# Mutating a nanobody against cystatin C

Target, cystatin C from Sauria: RKGRSPVMWHEEGVQRALQFAMSEYNKASNDKFASRVAEVIQAKKQIVSGIRYILDVKVGRTTCTKSAPDMANHLTCNFVVYTIPWQNKISLVNNKCQ

Starting nanobody (both chains numbered sequentially): AVQLQASGGGFVQPGGSLRLSCAASGFTSSIYFMGWFRQAPGKEREFVSAILVEDGSTYYADSVKGRFTISRDNSKNTVYLQMNSLRAEDTATYYCAAGPWVPSTGGTYHYWGQGTQVTVSS

In silico complex, binder last:
């Protein structure tokens, strides 16, 4: 609310930010199985010197035989992605899961 | 490919106004932002302003906030930069630019128009 605006989760910028966040999450994970977004709880966008996407999602593990995320055993994660497209900059500035 | 055509430059006295235009054509569906950069002689090209294609959000360099306004027309193929309260330090070649959302695995390709000269002098 204070400089943060709700956005539709299917918005192109949100989808691209989620793809980036999950790529970074899986690269840093010690889990032998990749995880995917199971549910988007909330997505917000904040206009600063670039774009901050604030993404609250449920993340579930997949396996090589099941590509769908595990809905029964999931984490609730907060990702913050910061991008400045005209400067070719993107970073995952928050990655907290419980 | 995307072609960008910029226009509207000129000579103006300090405190004056100019409006720059940039028309995009070609495969515009790959563009996430359109915007303006400028380059004065002997200086590196610097960001001026950008507008997002999807929702119209606007961004400005600190040096131009409150004086410049970026906007898009109804067709969404043309962007404008309204430059008010111009100063000598705004003298530069202004370039229209467009580009995609930054991908996670590769480089980003920006499209550039030819520059248009803005000269602010008494």
């Amino acid at each position: 609310r204070k400089g943060r605006s709700p956005v539709m989760w299917h918005e192109e910028g949100v989808q691209r930010a989620l793809q980036f966040a999950m790529s970074e999450y899986n690269k840093a994970s010690n889990d032998k199985f990749a995880s995917r977004v199971a549910e988007v709880i909330q997505a917000k966008k904040q206009i600063v010197s670039g774009i901050r996407y604030i993404l609250d999602v449920k993340v579930g593990r997949t396996t090589c035989t099941k590509s769908a995320p595990d809905m029964a055993n999931h984490l609730t994660c907060n990702f913050v992605v910061y991008t400045i497209p005209w400067q070719n900059k993107i970073s995952l500035v928050n990655n907290k899961c419980q | 490919a995307v072609q960008l055509q910029a226009s509207g430059g000129g000579f103006v006295q300090p405190g004056g106004s100019l409006r720059l235009s940039c028309a995009a054509s070609g495969f515009t569906s790959s563009i996430y932002f359109m915007g303006w950069f400028r380059q004065a002689p002997g200086k590196e090209r610097e960001f001026v302003s950008a507008i997002l294609v999807e929702d119209g959000s606007t961004y400005y360099a600190d040096s131009v906030k409150g004086r410049f306004t970026i906007s898009r027309d109804n067709s969404k193929n043309t962007v404008y930069l309204q430059m008010n309260s111009l100063r000598a330090e705004d003298t530069a070649t202004y370039y229209c630019a467009a580009g995609p959302w930054v991908p996670s695995t590769g480089g980003t390709y920006h499209y550039w128009g030819q520059g248009t000269q803005v000269t602010v002098s008494s």

All structures and changes in binding described here were computed, not measured.

## Step 1: S104D

According to the structural model, S104D left binding essentially unaffected. Ser104, in the binder's CDR3, had rested against target Phe20. Aspartate found no lasting partner, and the hydrogen bond from binder Thr108 to target Asn88 also disappeared. These contacts apparently contributed little, and the starting design remained the running best.

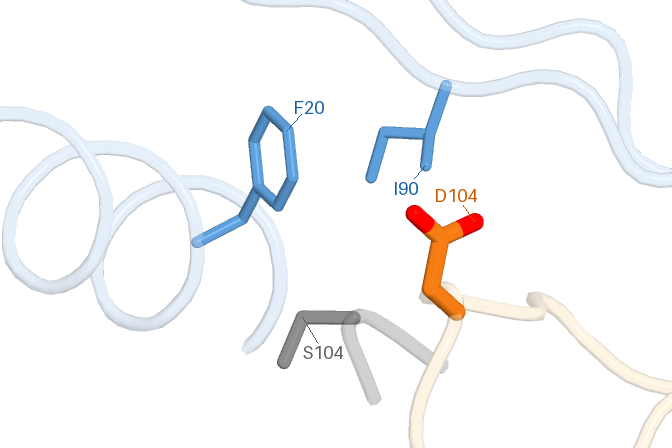
S104D near target Phe20 and Ile90, with the old side chain gray, the new one orange and target residues blue. These views use one predicted model apiece and draw its polar contacts as dashes; the text follows the consensus of the predictions, so the two can differ.

## Step 2: F33Y+H110L

Checked in silico, F33Y+H110L looked like a downgrade and was dropped. Phe33 in CDR1 had packed against target Pro85 and Trp86. His110 in CDR3 had also touched Trp86, while hydrogen-bonding to target Asn88 and the Pro85 backbone. The variant could not be placed reliably on the target. Both mutations altered the surroundings of Trp86, but their effects could not be separated.

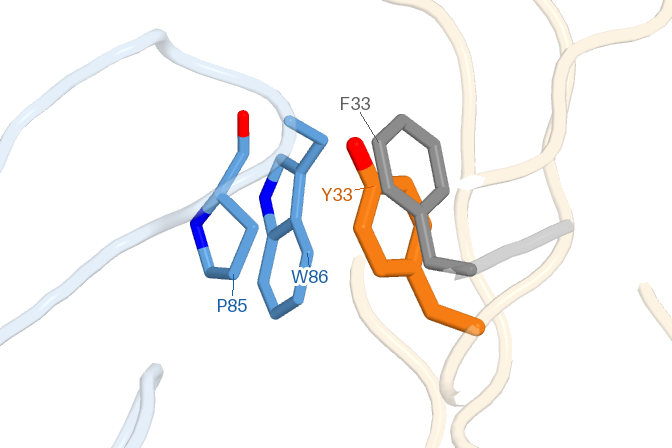
F33Y beside target Pro85 and Trp86.

## Step 3: F33W+Y59F

Against the target, the F33W+Y59F form was predicted to perform far better than the running best, and replaced it. Binder Trp33 offered target Trp86 a larger ring. In CDR2, Phe59 kept the tyrosine's contacts with target Ile47, Gly50 and Trp86, and exchanged Ile51 for Ser49. Binder Trp101 gained a hydrogen bond to target Tyr53, although binder Thr108 and His110 each lost one. A broader ring and the removal of a hydroxyl plausibly suited this largely nonpolar surface, but neither mutation could be credited alone.

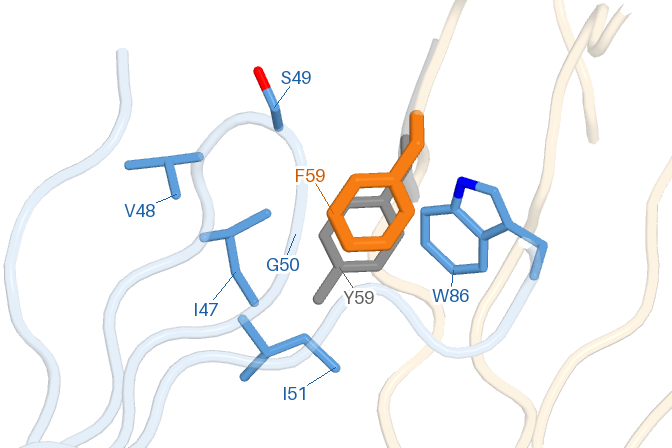
Y59F with target Ile47 through Ile51 and Trp86.

## Step 4: Y109R

In the model, Y109R made no appreciable difference to binding. Tyr109 in CDR3 had leaned on target Asn88, whereas arginine made no consistent contact. New interactions elsewhere, including a hydrogen bond from binder His110 to that asparagine, may have offset the loss. Tyrosine was retained.

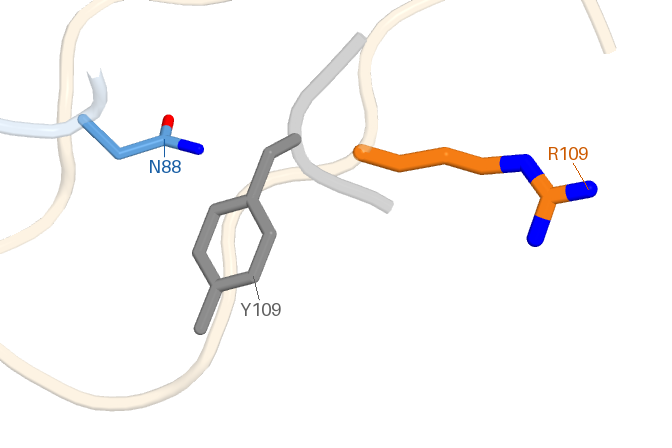
Y109R beside target Asn88.

## Step 5: F59M+P100Q

The computed comparison marked F59M+P100Q as a downgrade. Binder Met59 still reached target Ile47, Ser49 and Trp86, but not Gly50. In CDR3, Pro100 had only grazed target Pro85, and glutamine found no stable partner. The binder shifted, and its Trp101 lost contact with target Ala17 and Tyr53. Losing either a flat ring or proline's restraint on the loop could have been responsible. Neither mutation was kept.

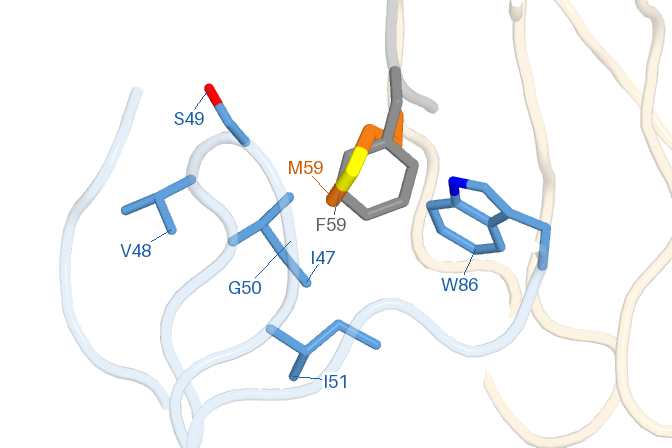
F59M with target Ile47 through Ile51 and Trp86.

## Step 6: T58V

The T58V form was predicted to perform on a par with the running best and was not adopted. Thr58 in CDR2 had only brushed target Lys2 and Ile47, and valine made no persistent contact. Swapping a hydroxyl for a methyl group preserved the side chain's shape, which probably mattered little to the target at so peripheral a position.

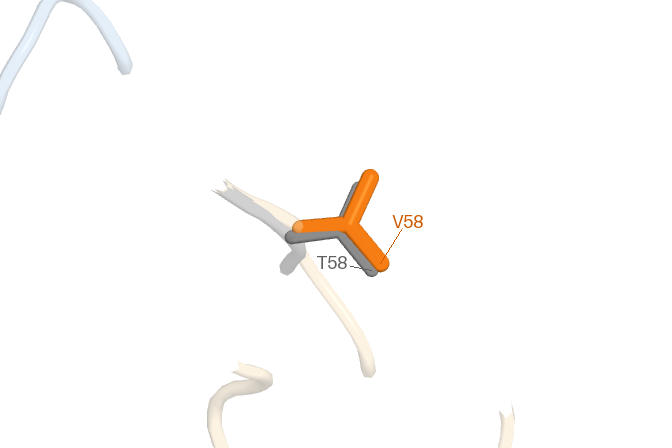
T58V, with no target residue close enough to be drawn.

## Step 7: W33R

According to the model, W33R greatly decreased binding. Binder Trp33 had lain against target Trp86, and with arginine there, no dependable binding arrangement emerged. A flexible, charged side chain was presumably a poor substitute for an aromatic face beside the target's indole ring. Trp33 stayed.

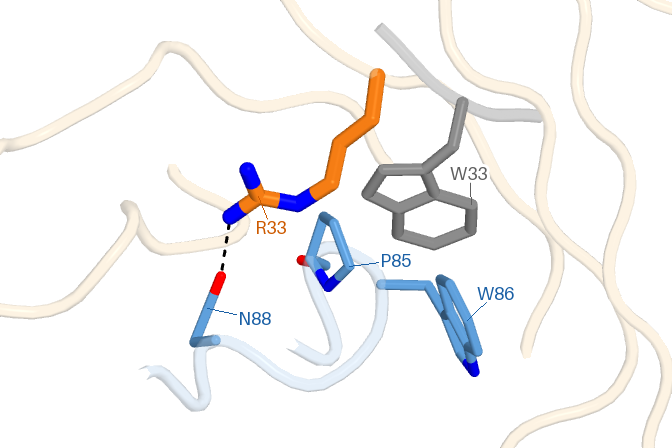
W33R near target Pro85, Trp86 and Asn88.

## Step 8: F59Y+H110L

In silico, F59Y+H110L looked like a weaker binder and was discarded. Binder Tyr59 kept target Ile47, Ser49 and Trp86 but lost Gly50. Binder His110 had packed against Trp86 and hydrogen-bonded to its backbone, whereas leucine, whose side chain cannot form such a bond, scarcely reached it. Framework Phe37 also lost Trp86. A looser hold on that target residue was a plausible cause, though neither mutation was tested alone.

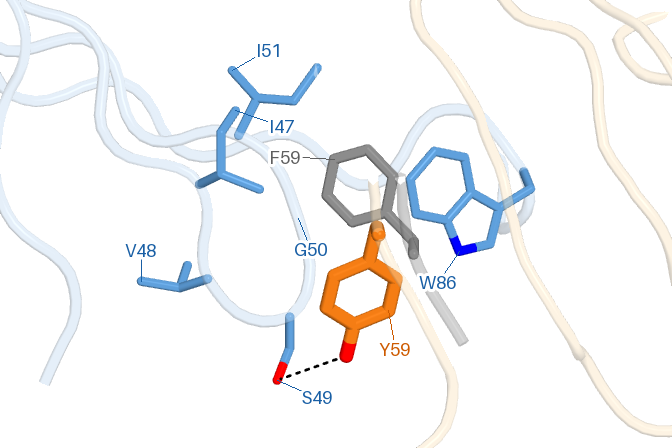
F59Y with target Ile47 through Ile51 and Trp86.

## Step 9: F59V

The F59V form was predicted to perform far worse than the running best. Binder Phe59 had spanned target Ile47, Ser49, Gly50 and Trp86, and the valine variant had no trustworthy placement. A short, branched side chain probably could not bridge these parts of the target, suggesting that hydrophobicity alone was insufficient. Phenylalanine was retained.

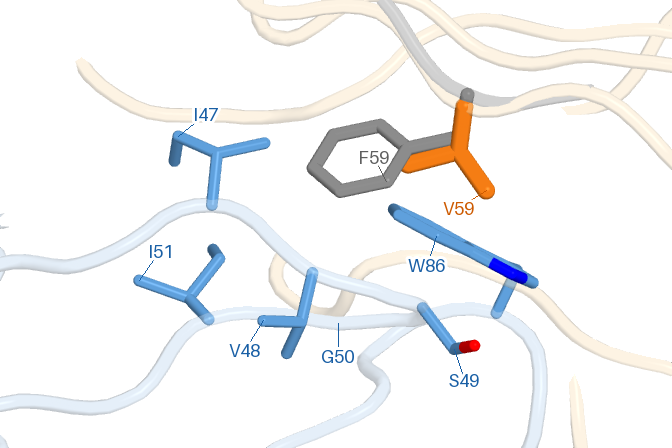
F59V laid onto the earlier design's pose, with target Ile47 through Ile51 and Trp86.

## Step 10: Y32F

The structural model indicated that Y32F increased binding. In the running best, Tyr32 of CDR1 had made only glancing contact with target Glu12. Phenylalanine settled against target Gly13, in a helix, and Ile51, on a strand. Removing the hydroxyl likely let the ring sit on this nonpolar patch without burying a polar group. Y32F joined F33W+Y59F in the running best.

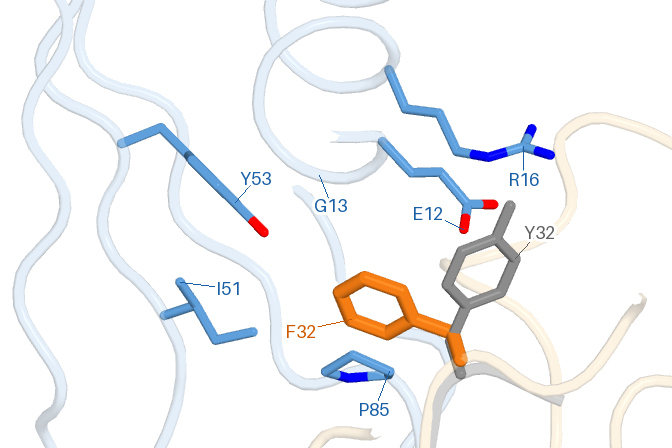
Y32F among target Glu12, Gly13, Arg16, Ile51, Tyr53 and Pro85.

## Step 11: L52V+E54V

Checked computationally, the CDR2 pair L52V+E54V looked like a downgrade and was set aside. Binder Leu52 had packed against target Ile51, which the shorter valine hardly reached. Binder Val54 touched target Glu11 without glutamate's charge repulsion, but gave up a salt bridge to target Lys45 and a hydrogen bond to the Gly13 backbone. Together, the losses seemed to outweigh that relief, although each mutation's share was unknown.

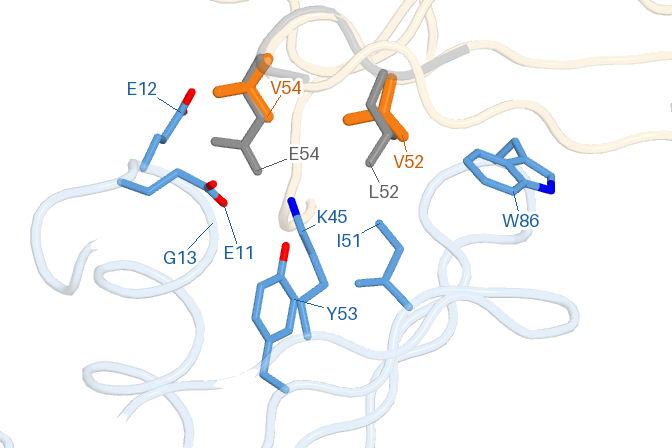
L52V+E54V with nearby target residues, including Glu11, Gly13, Lys45 and Ile51.

## Step 12: F32L+F59Y

Against the target, the F32L+F59Y form fared far worse than the running best in the prediction. Binder Leu32 lost the ring's contacts with target Gly13 and Ile51. Binder Tyr59 gained a hydrogen bond to the target's Gly50 backbone but also lost Ile51. Reduced packing around that isoleucine may have outweighed the contacts gained here and elsewhere. The cost could not be assigned to either mutation, and both phenylalanines stayed.

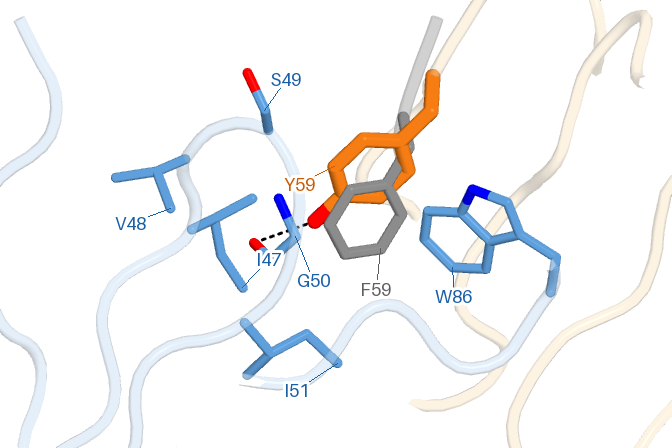
F59Y beside target Ile47 through Ile51 and Trp86.

## Step 13: H110R

According to the model, H110R increased binding, and it entered the running best. Binder His110 had by now only packed against target Trp86, whereas arginine hydrogen-bonded to its backbone. Binder Tyr109 gained contacts with target Trp86 and Gln87, while binder Trp101 reached target Gly13 but lost its hydrogen bond to Tyr53. Arginine's reach and hydrogen-bond donors may have suited the backbone here and helped its neighbour settle.

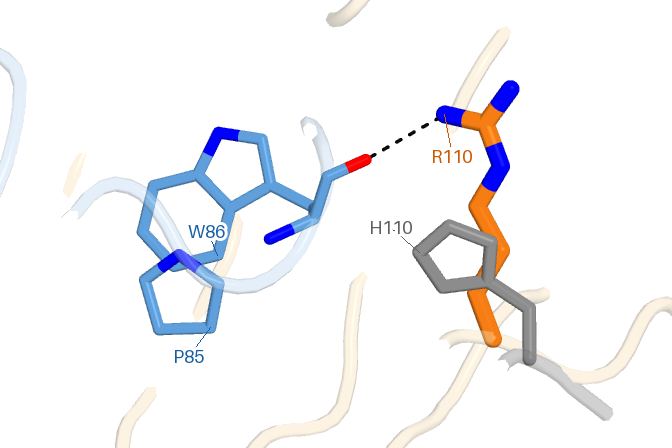
H110R beside target Pro85 and Trp86.

## Step 14: W101E

In silico, W101E looked like a severe downgrade and was rejected. Trp101 in CDR3 had covered target Gly13, Arg16 and Ala17 on the helix, and Tyr53, Thr83 and Ile90 on the strands. Glutamate instead formed a salt bridge with Arg16 and a hydrogen bond with Tyr53, while binder Glu54 lost its bonds to the target backbone. The new polar pairings apparently could not repay the loss of broad packing and the cost of stripping water from a charge.

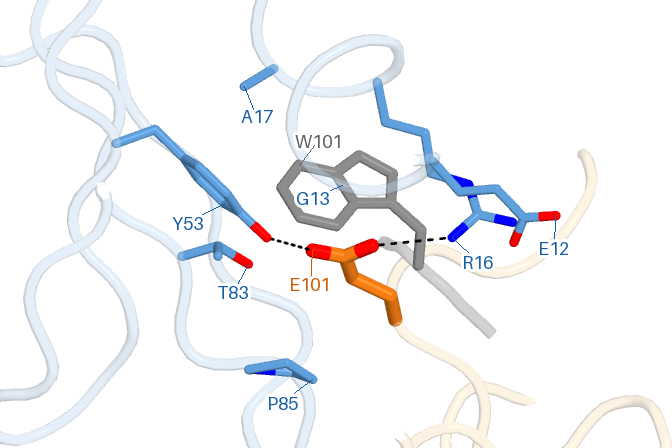
W101E among target Glu12, Gly13, Arg16, Ala17, Tyr53, Thr83 and Pro85.

## Step 15: S104G

The S104G form was predicted to roughly match the running best. Neither serine nor glycine at this CDR3 position held a lasting target contact, consistent with the earlier tolerance of aspartate. Binder Val102 lost touch with target Asn88 at no evident cost. Serine remained.

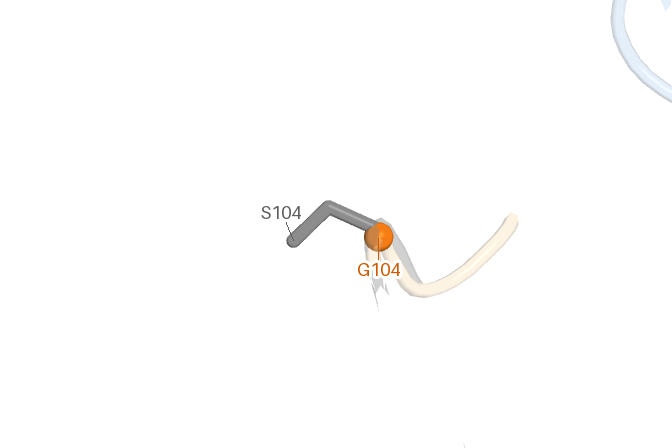
S104G, with no target residue near enough to show.

## Step 16: W101Q

Modelled binding decreased with W101Q. Binder Gln101 still packed against target Gly13 and Arg16 and hydrogen-bonded to Tyr53, but no longer reached Ala17, Thr83 or Ile90. Binder Glu54 again lost its bonds to the target backbone. Neutrality and partial packing may explain why glutamine cost less than glutamate, yet neither matched the indole's coverage. Trp101 was kept.

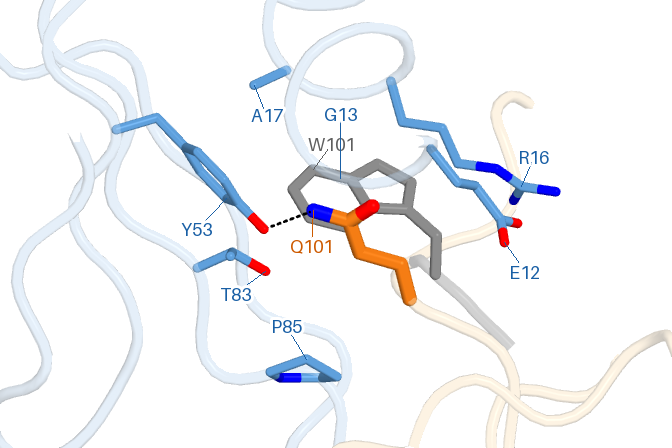
W101Q among target Glu12, Gly13, Arg16, Ala17, Tyr53, Thr83 and Pro85.

## Step 17: V102I

Checked in silico, V102I looked like a wash and was not carried forward. In CDR3, isoleucine preserved valine's contacts with target Pro85, Asn88 and Ile90 and added Lys89, while binder Glu54 lost its hydrogen bond to the target's Glu12 backbone. The site seemed to accommodate the extra carbon without rewarding it.

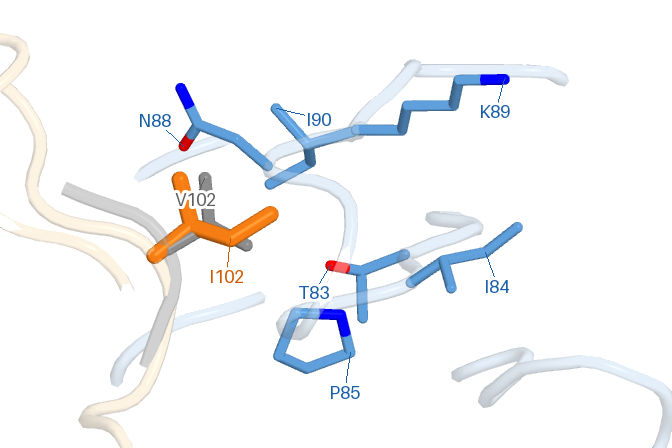
V102I with target Thr83 through Pro85 and Asn88 through Ile90.

## The resulting design

The overall best design carried Y32F+F33W+Y59F+H110R. It was predicted to bind far better than the starting nanobody, with moderate confidence in the modelled interface.

Final sequence: AVQLQASGGGFVQPGGSLRLSCAASGFTSSIFWMGWFRQAPGKEREFVSAILVEDGSTFYADSVKGRFTISRDNSKNTVYLQMNSLRAEDTATYYCAAGPWVPSTGGTYRYWGQGTQVTVSS

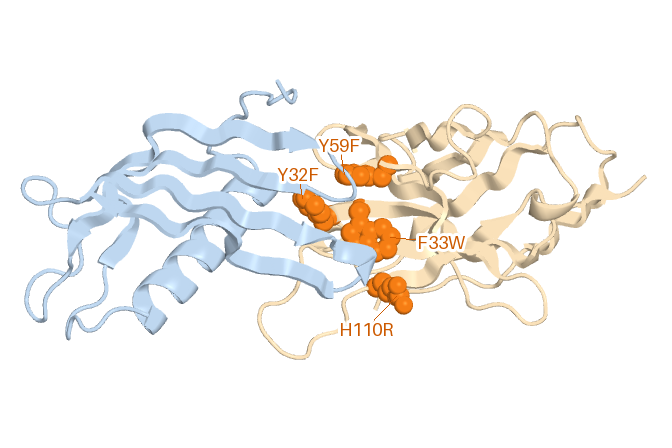
The final complex, with the target pale blue, the binder pale orange and the side chains changed from the start as orange spheres.

## What the predictions favored

The predictions favored a largely aromatic enclosure for target Trp86, built from binder Trp33, Phe37, Phe47, Ala50, Phe59 and Tyr109, with Arg110 bonding to its backbone. Phenylalanine suited binder position 59, reaching across to the target's Ile47 to Ile51 segment, and position 32, where it outperformed tyrosine against target Gly13 and Ile51. Binder position 101 did best with tryptophan spanning helix and strands, beside valine or isoleucine at 102. Binder Leu52 and Glu54, tested only together, were worth preserving opposite target Ile51 and Lys45.

The changes to avoid were those that removed central rings from the binder: arginine at 33, valine at 59, and glutamate or glutamine at 101. Leucine at 32 or 110 and methionine or tyrosine at 59 also appeared in variants predicted to bind more weakly, though only alongside other mutations. The substitutions tried at binder positions 58, 104 and 109 offered no predicted gain.